# Interface mutations in an antibody Fv modelled against a PTS IIB subunit

Target sequence: MKKILIACGSGVATSTVANQKISAYLDEHGFAGKYKIEQCQVSEVVEKSGNVDFCVSTTLVSGDVKCPVLAGLPLLTGVGLDKLYASILEEMQK

Starting Fv sequence: VH: EVQLVQSGAEVKKPGESLKISCKGSGYNFANHLMGWVRQMPGKGLEWMGDIYPESGEITYSEKFKVQVTISADKSISTAYLQWSSLKASDTAMYYCARNGYDESGEGIAGIDYWGQGTLVTVSS VL: DIVMTQTPLSLSVTPGQPASISCRSSQSVLNSDGNNALHWYLQKPGQSPQLLIYKASNRFSGVPDRFSGSGSGTDFTLKISRVEAEDVGVYYCSQRYDPPLTFGQGTKVEIK

Structure prediction before any mutation:
Amino acid sequence: MKKILIACGSGVATSTVANQKISAYLDEHGFAGKYKIEQCQVSEVVEKSGNVDFCVSTTLVSGDVKCPVLAGLPLLTGVGLDKLYASILEEMQK
Amino acid sequence: EVQLVQSGAEVKKPGESLKISCKGSGYNFANHLMGWVRQMPGKGLEWMGDIYPESGEITYSEKFKVQVTISADKSISTAYLQWSSLKASDTAMYYCARNGYDESGEGIAGIDYWGQGTLVTVSS
Amino acid sequence: DIVMTQTPLSLSVTPGQPASISCRSSQSVLNSDGNNALHWYLQKPGQSPQLLIYKASNRFSGVPDRFSGSGSGTDFTLKISRVEAEDVGVYYCSQRYDPPLTFGQGTKVEIK
């Protein structure tokens, strides 16, 4: 059971978009029921990073982050999506 | 009613500096990439770069990254494109261009709204 | 860089007749999520570009249903089932798969 943290710099709508895309991708690639996603503000990432396997953030995260952080802006823009999904799959397989 | 309103046309001489603006309204400005696209007279469209105003992260086209500076001030919902020293070859129409979300997130992944354009003419 | 090649570059159409524009990318723009990062724009005379079709086949809000997009991977088509006078302008395809973001050369559509 992998725990994934999704962080956005602004409103709930952008975190929800990212969650939906990651969930759909993982379910399609054999990980249905094998992960949990928590959404948070970017300001909460340092605090929450110790309790998750990795983070996908649509904005810059600073501070002492205790987990890997993947750059998630492609989930909103569509640019570089394949590279991001490959990185997510890599984290899922660790 | 998303609107992108750009500053007015500019006539400049080579070597002068310039900063043009694009004000976004009708949406959460900080949450959308704002891009700049150049159209030289009689030519097609060239992407110059994007800024994500929430973080201030910028991606430049390699062609333009030493020629221009992209910036934004999210407190006034405004993006900027600036030159420190203009050249005659900078004569062009410049558009700001908002990136939308895809259909699952209330938007589309691509440029969904364009500014009216700012004509920059550089001549001696 | 992903090169976008449009054909034809110019098209003269009798009103009411169909038009078809091809766009080919130098590499696939199909994301592993099944979506093509391929968009179509129209720049009417004296205006800024406007979005017509996103993700290869989806009409943007307010775009008439006489416009349709198709294709996947590297080969894409924009069709206008019956060209009207207001459809005059330059049509661009664009990829948003990887930076730098690139546009086709444009296809100028005129009424004859």

The target was the lactose/cellobiose-specific IIB subunit of a Bacillota phosphotransferase system (PTS). All structures and outcomes described here were computed predictions, and none was tested experimentally. Residues are numbered sequentially along each chain, without an antibody numbering scheme.

The site centred on target residues L73 to Y85, where two helical segments flanked a short loop of G78, V79 and G80. In the starting model, heavy-chain L33, Y52 and Y101 together covered target L73, L76 and T77. The heavy chain also reached the target loops around S10 and T59, and its D102 formed a salt bridge with target K21. Light-chain CDR-L3 lay over target V79 and G80, while light-chain S32 and Y97 both hydrogen-bonded to target D82. Each round mutated the working design, meaning the best variant up to that point, and was judged against it.

## Round 1: heavy-chain N31V/G105Y

Following heavy-chain N31V/G105Y, predicted affinity stayed about level with that of the starting design. In CDR-H1, N31 had hydrogen-bonded to target S10 and rested against T14, whereas valine, with no polar side-chain group, only grazed S10. Position 105 in CDR-H3 made no lasting target contact as either glycine or tyrosine. The asparagine's contacts therefore appeared dispensable, but neither mutation was kept.

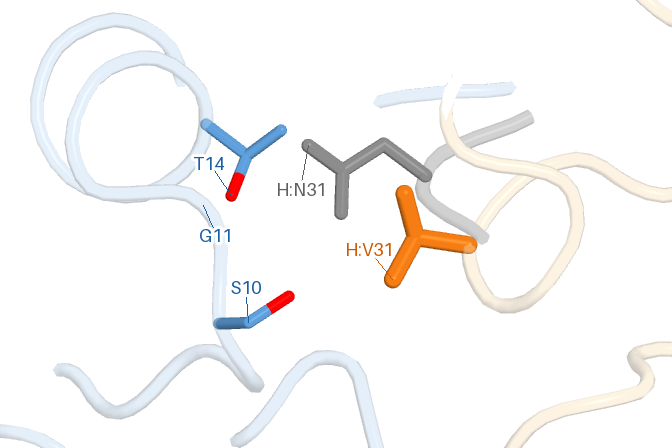
Heavy-chain N31V beside target S10, G11 and T14, with the old side chain in gray, the new one in orange and target residues in blue. Dashes in these pictures mark polar contacts in a single prediction; a bond that most other predictions lack is treated as absent in the text.

## Round 2: heavy-chain N99Y/light-chain S32H

Heavy-chain N99Y/light-chain S32H was classed as affinity-reducing in the prediction and was set aside. Heavy-chain N99 had lain just within reach of target L76 and T77, and light-chain S32 had bonded to target D82 through both backbone and side chain. The mutant could not be placed reliably on the target, so neither new ring could be assigned contacts or singled out as the cause.

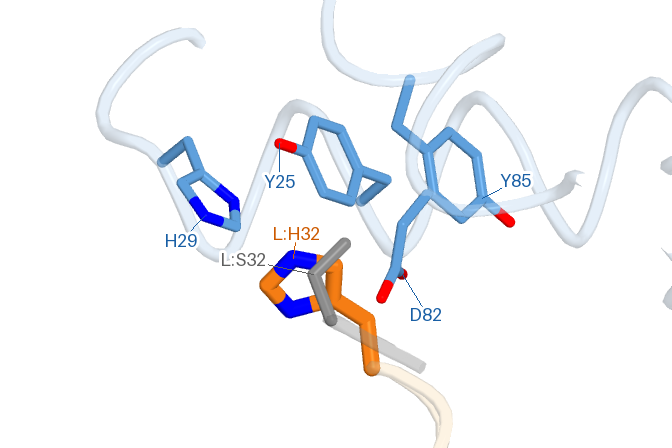
Light-chain S32H with target Y25, H29, D82 and Y85.

## Round 3: heavy-chain E57I/Y101I

Heavy-chain E57I/Y101I gave a far better predicted binder, which became the working design. In CDR-H2, E57 had leaned on target L60, while isoleucine extended the contact to T59 and L73. A branched hydrocarbon plausibly suited this leucine-rich patch better than a carboxylate, which is costly to remove from water.

In CDR-H3, I101 kept the tyrosine's contact with target L76 but gave up T14. Neighbouring heavy-chain D102 gained a backbone-to-backbone hydrogen bond with target L76, light-chain D98 met target K83, and heavy-chain N31 lost its hold on target S10 and T14. Because the mutations came together, their shares of the gain could not be separated.

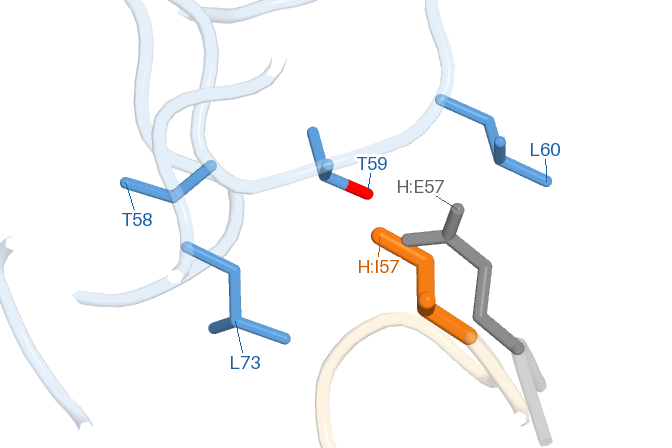
Heavy-chain E57I with target T58, T59, L60 and L73.

## Round 4: light-chain S32A/D98S

With light-chain S32A/D98S, affinity was expected to decrease. Alanine preserved the backbone hydrogen bond to target D82 but lacked the hydroxyl for the side-chain bond. Serine at 98 gave up a salt bridge with target K83 and only brushed V79 and G80. Heavy-chain I57 also parted from target T59, and light-chain R96 lost a bond to the target T77 backbone. Either polar loss at the mutated positions could have contributed, and the pair was dropped.

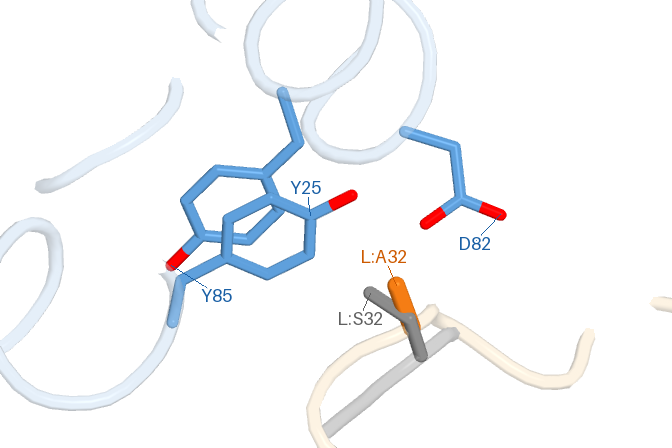
Light-chain S32A with target Y25, D82 and Y85.

## Round 5: heavy-chain I101F

Heavy-chain I101F showed a loss in computed affinity. Isoleucine had sat against target L76, which phenylalanine scarcely reached. The backbone bond between heavy-chain D102 and target L76 disappeared, as did the contact of light-chain D98 with target K83. Both had also been absent with tyrosine at 101, suggesting that an aromatic ring here hindered the seating of the loop. Isoleucine was retained.

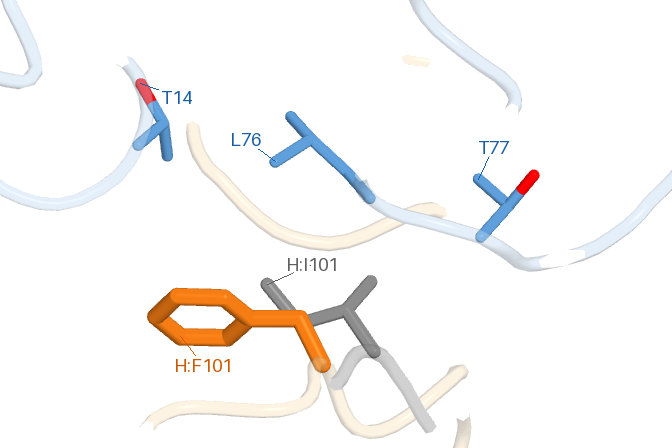
Heavy-chain I101F with target T14, L76 and T77.

## Round 6: heavy-chain G107A

Relative to the working design, predicted affinity increased after heavy-chain G107A, and the mutation was carried forward. Glycine had made no persistent contact, whereas alanine settled against target T77. Heavy-chain Y52 now also met T77, heavy-chain N99 hydrogen-bonded to its backbone, and heavy-chain E106 formed a salt bridge with target K21.

In exchange, heavy-chain I101 left target L76, and heavy-chain D102 lost its bonds to K21 and L76. The added methyl group may have both filled a small space and restricted a flexible backbone, favoring an arrangement of CDR-H3 centred on T77.

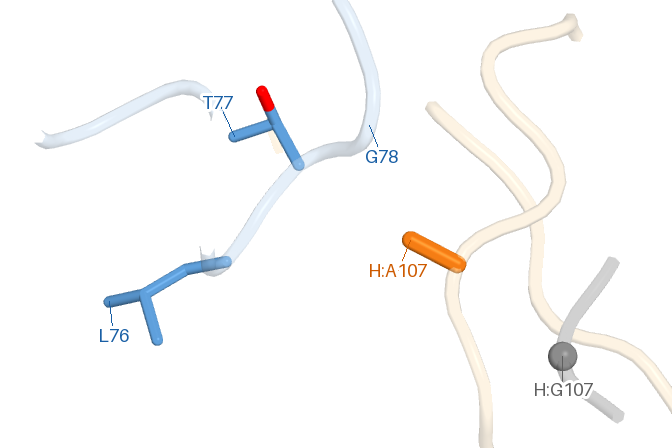
Heavy-chain G107A with target L76, T77 and G78, the old binder superimposed on the new pose.

## Round 7: heavy-chain E54N

The prediction classed heavy-chain E54N as affinity-reducing, and glutamate stayed. Both side chains lay against target S10, so the local contact did not explain the result. Further away, heavy-chain Y52 and N99 lost their interactions with target T77, and heavy-chain E106 lost its salt bridge to K21. Heavy-chain I101 returned to target L76, and heavy-chain D102 engaged V17 and K21. The cost may have come from this reversal of the round 6 arrangement.

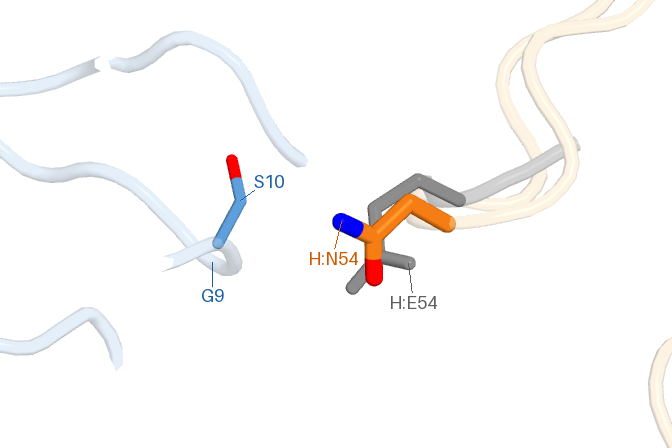
Heavy-chain E54N with target G9 and S10.

## Round 8: light-chain S32N

Light-chain S32N made a worse binder in the model and was not adopted. Asparagine lost both of serine's hydrogen bonds to target D82 and made only glancing contact with Y25 and Y85. The heavy-chain contacts shifted as in round 7, away from target T77 and towards L76 and V17. Polarity alone was apparently insufficient at this position if the residue no longer engaged D82.

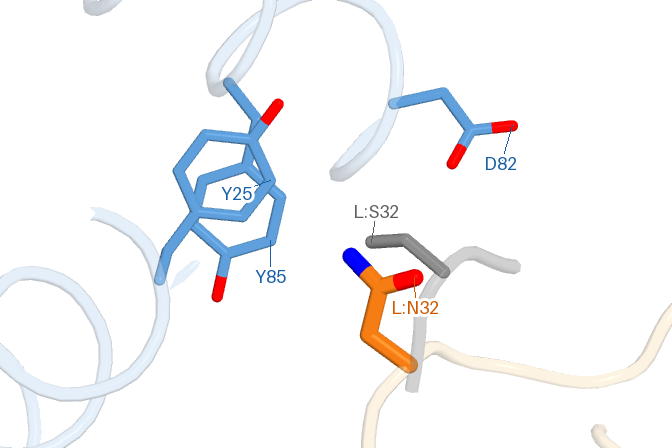
Light-chain S32N with target Y25, D82 and Y85.

## Round 9: light-chain D33E/R96G

With light-chain D33E/R96G, affinity was expected to rise, and both mutations entered the working design. In CDR-L1, D33 had hardly reached target L81. Glutamate, longer by one methylene, lay against L81, formed a salt bridge with K21 and hydrogen-bonded to Y85. In CDR-L3, glycine replaced the arginine's packing against target V79 with faint contact at G78 and V79. The longer reach of the carboxylate offered a plausible explanation, although removing a bulky, charged arginine may also have helped, and neither mutation was tested alone.

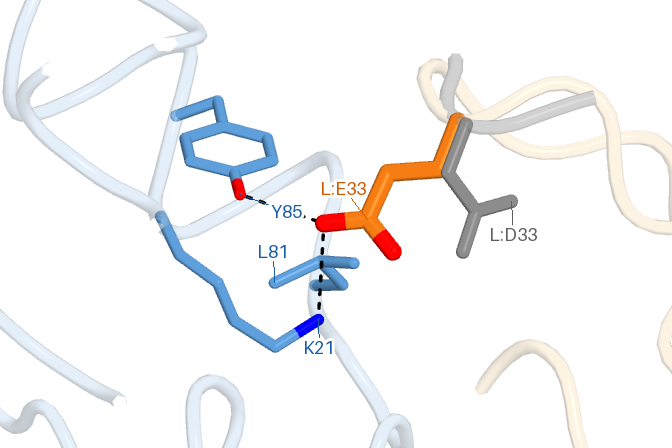
Light-chain D33E with target K21, L81 and Y85.

## Round 10: heavy-chain E54S/N99T

Heavy-chain E54S/N99T showed essentially no change in computed affinity, so the working design stood. By this stage E54 hydrogen-bonded to the backbone and side chain of target S10, and N99 to the backbone of target T77. Serine and threonine only skimmed those respective partners. The contacts did not explain why losing these bonds cost so little, particularly given the decline with E54N.

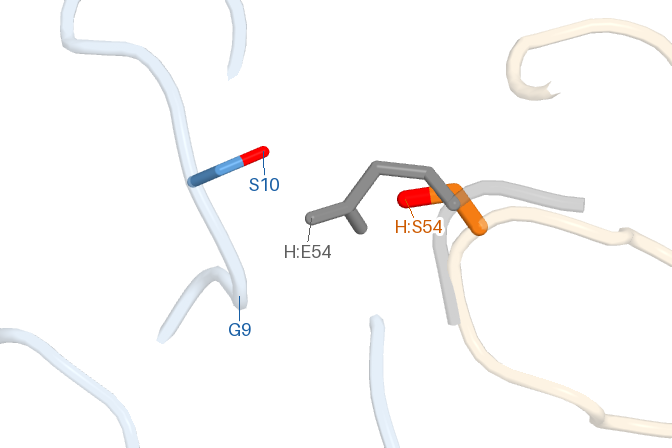
Heavy-chain E54S with target G9 and S10.

## Round 11: heavy-chain E106R/A109P

Modelled affinity fell below that of the working design after heavy-chain E106R/A109P, and the pair was discarded. Arginine at 106 forfeited the salt bridge with target K21 and found no stable partner, while proline at 109 kept the alanine's contact with target G78. Heavy-chain Y52 and N99 again lost their interactions with target T77. Charge reversal near a lysine could have been responsible, as could the constraint proline places on a loop backbone.

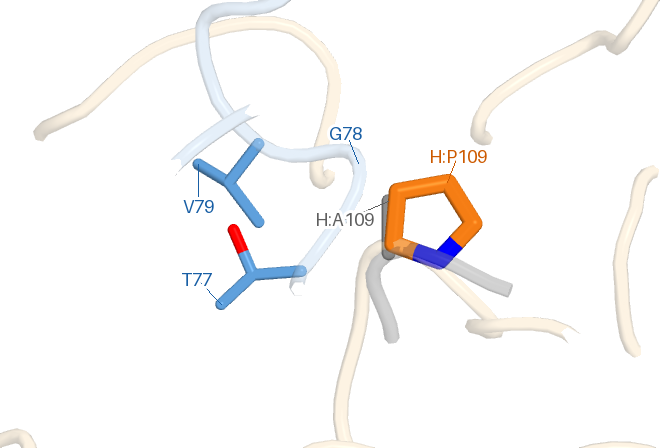
Heavy-chain A109P with target T77, G78 and V79.

## Round 12: heavy-chain L33Y

Heavy-chain L33Y was predicted to be strongly affinity-reducing, and leucine was kept. Tyrosine maintained the contact with target T77 and added V79, but the hydrogen bond from heavy-chain N99 to the T77 backbone was lost. That bond had seemed expendable in round 10, so the contacts alone did not account for so large a decline. One possibility was that the bigger, hydroxyl-bearing ring crowded the centre of the interface.

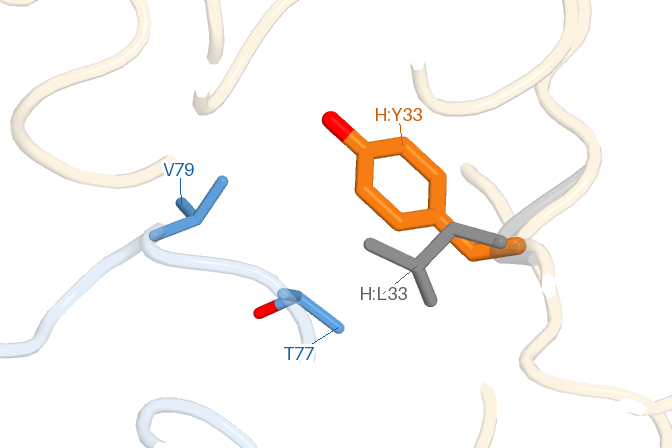
Heavy-chain L33Y with target T77 and V79.

## Round 13: light-chain S32E

Light-chain S32E made no appreciable difference to predicted binding and was not carried forward. Glutamate lost the serine's side-chain bond to target D82 and brought a like charge close to it. However, it preserved the backbone bond and lay along target Y25, D82 and Y85. The broader packing may have offset the repulsion, and comparison with S32N suggested that the backbone bond mattered more than the hydroxyl.

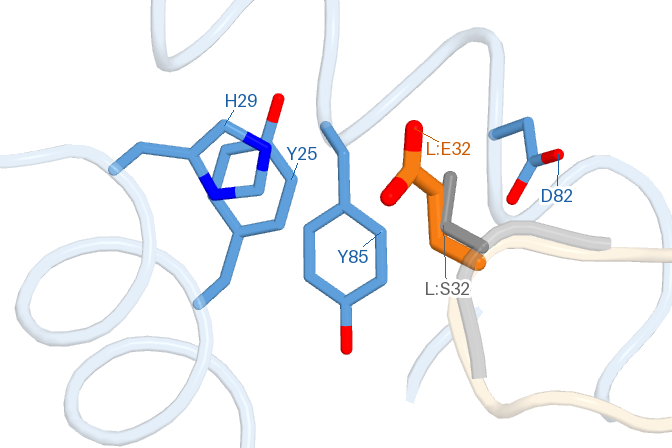
Light-chain S32E with target Y25, H29, D82 and Y85.

## Round 14: heavy-chain N99R/light-chain A37Y

With heavy-chain N99R/light-chain A37Y, affinity was expected to drop sharply, and both were rejected. Arginine lost the asparagine's bond to the target T77 backbone and merely grazed V79. Tyrosine reached target G78 from a position that had made no regular contact. Light-chain L101 gained contact with target V79, while heavy-chain Y52 separated from T77. Two enlarged side chains may have overfilled the space around the target loop, though their effects were not isolated.

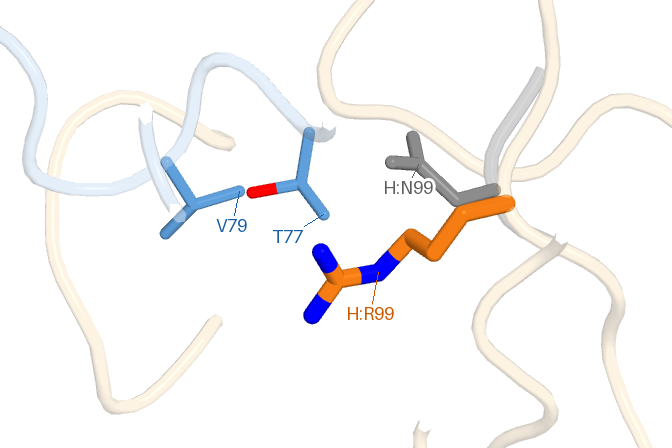
Heavy-chain N99R with target T77 and V79.

## Round 15: light-chain Y97S

Light-chain Y97S registered a loss in predicted affinity, and tyrosine remained. Serine kept the backbone-to-backbone hydrogen bond with target G80 but neither packed against D82 nor bonded to it. The ring probably served both as a contact surface and as a spacer that carried the hydroxyl to the aspartate.

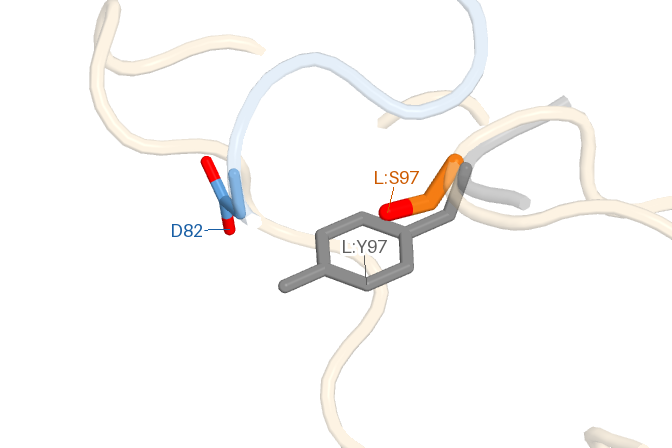
Light-chain Y97S with target D82.

## The best-ranked design

The best design of the series combined heavy-chain E57I/Y101I/G107A with light-chain D33E/R96G. It ranked far above the starting Fv in predicted binding, and its interface was modelled with confidence.

Final Fv sequence: VH: EVQLVQSGAEVKKPGESLKISCKGSGYNFANHLMGWVRQMPGKGLEWMGDIYPESGIITYSEKFKVQVTISADKSISTAYLQWSSLKASDTAMYYCARNGIDESGEAIAGIDYWGQGTLVTVSS VL: DIVMTQTPLSLSVTPGQPASISCRSSQSVLNSEGNNALHWYLQKPGQSPQLLIYKASNRFSGVPDRFSGSGSGTDFTLKISRVEAEDVGVYYCSQGYDPPLTFGQGTKVEIK

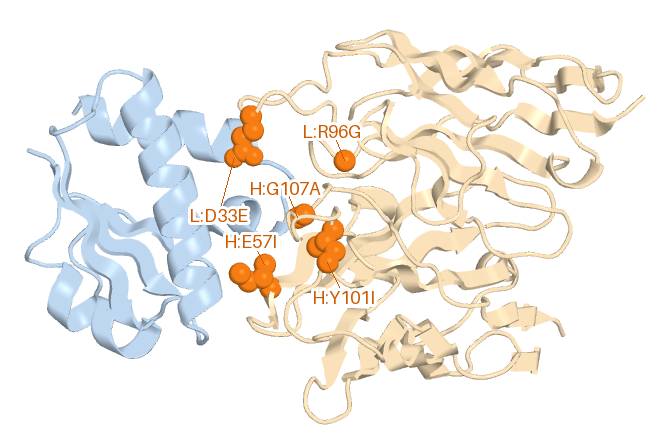
The whole final complex, with the target in pale blue, the binder in pale orange and side chains that differ from the start as orange spheres.

## What the predictions favored

On the heavy chain, the predictions favored compact nonpolar side chains: I57 against target T59, L60 and L73, and L33 and A107 against target T77. Heavy-chain Y52 spanned target L73, L76 and T77, while heavy-chain A109 and light-chain P99 covered G78 and V79. Isoleucine was preferred to phenylalanine at heavy-chain 101, although it made no steady contact in the final model.

Around this centre, they favored polar residues able to reach their partners. Glutamates at heavy-chain 106 and light-chain 33 paired with target K21, the latter also bonding to Y85. Light-chain Y97 held target G80 and D82, and light-chain 32 did best as serine or glutamate with its backbone bond to D82 intact. Hydrogen bonds to target S10 appeared less important, although asparagine at heavy-chain 54 was disfavored.

The predictions argued against shortening light-chain Y97, and against the paired mutations that removed a salt bridge to target K21 or K83. They argued most strongly against added bulk near target T77 to V79, where heavy-chain L33Y and heavy-chain N99R/light-chain A37Y made new contacts yet produced the largest computed losses.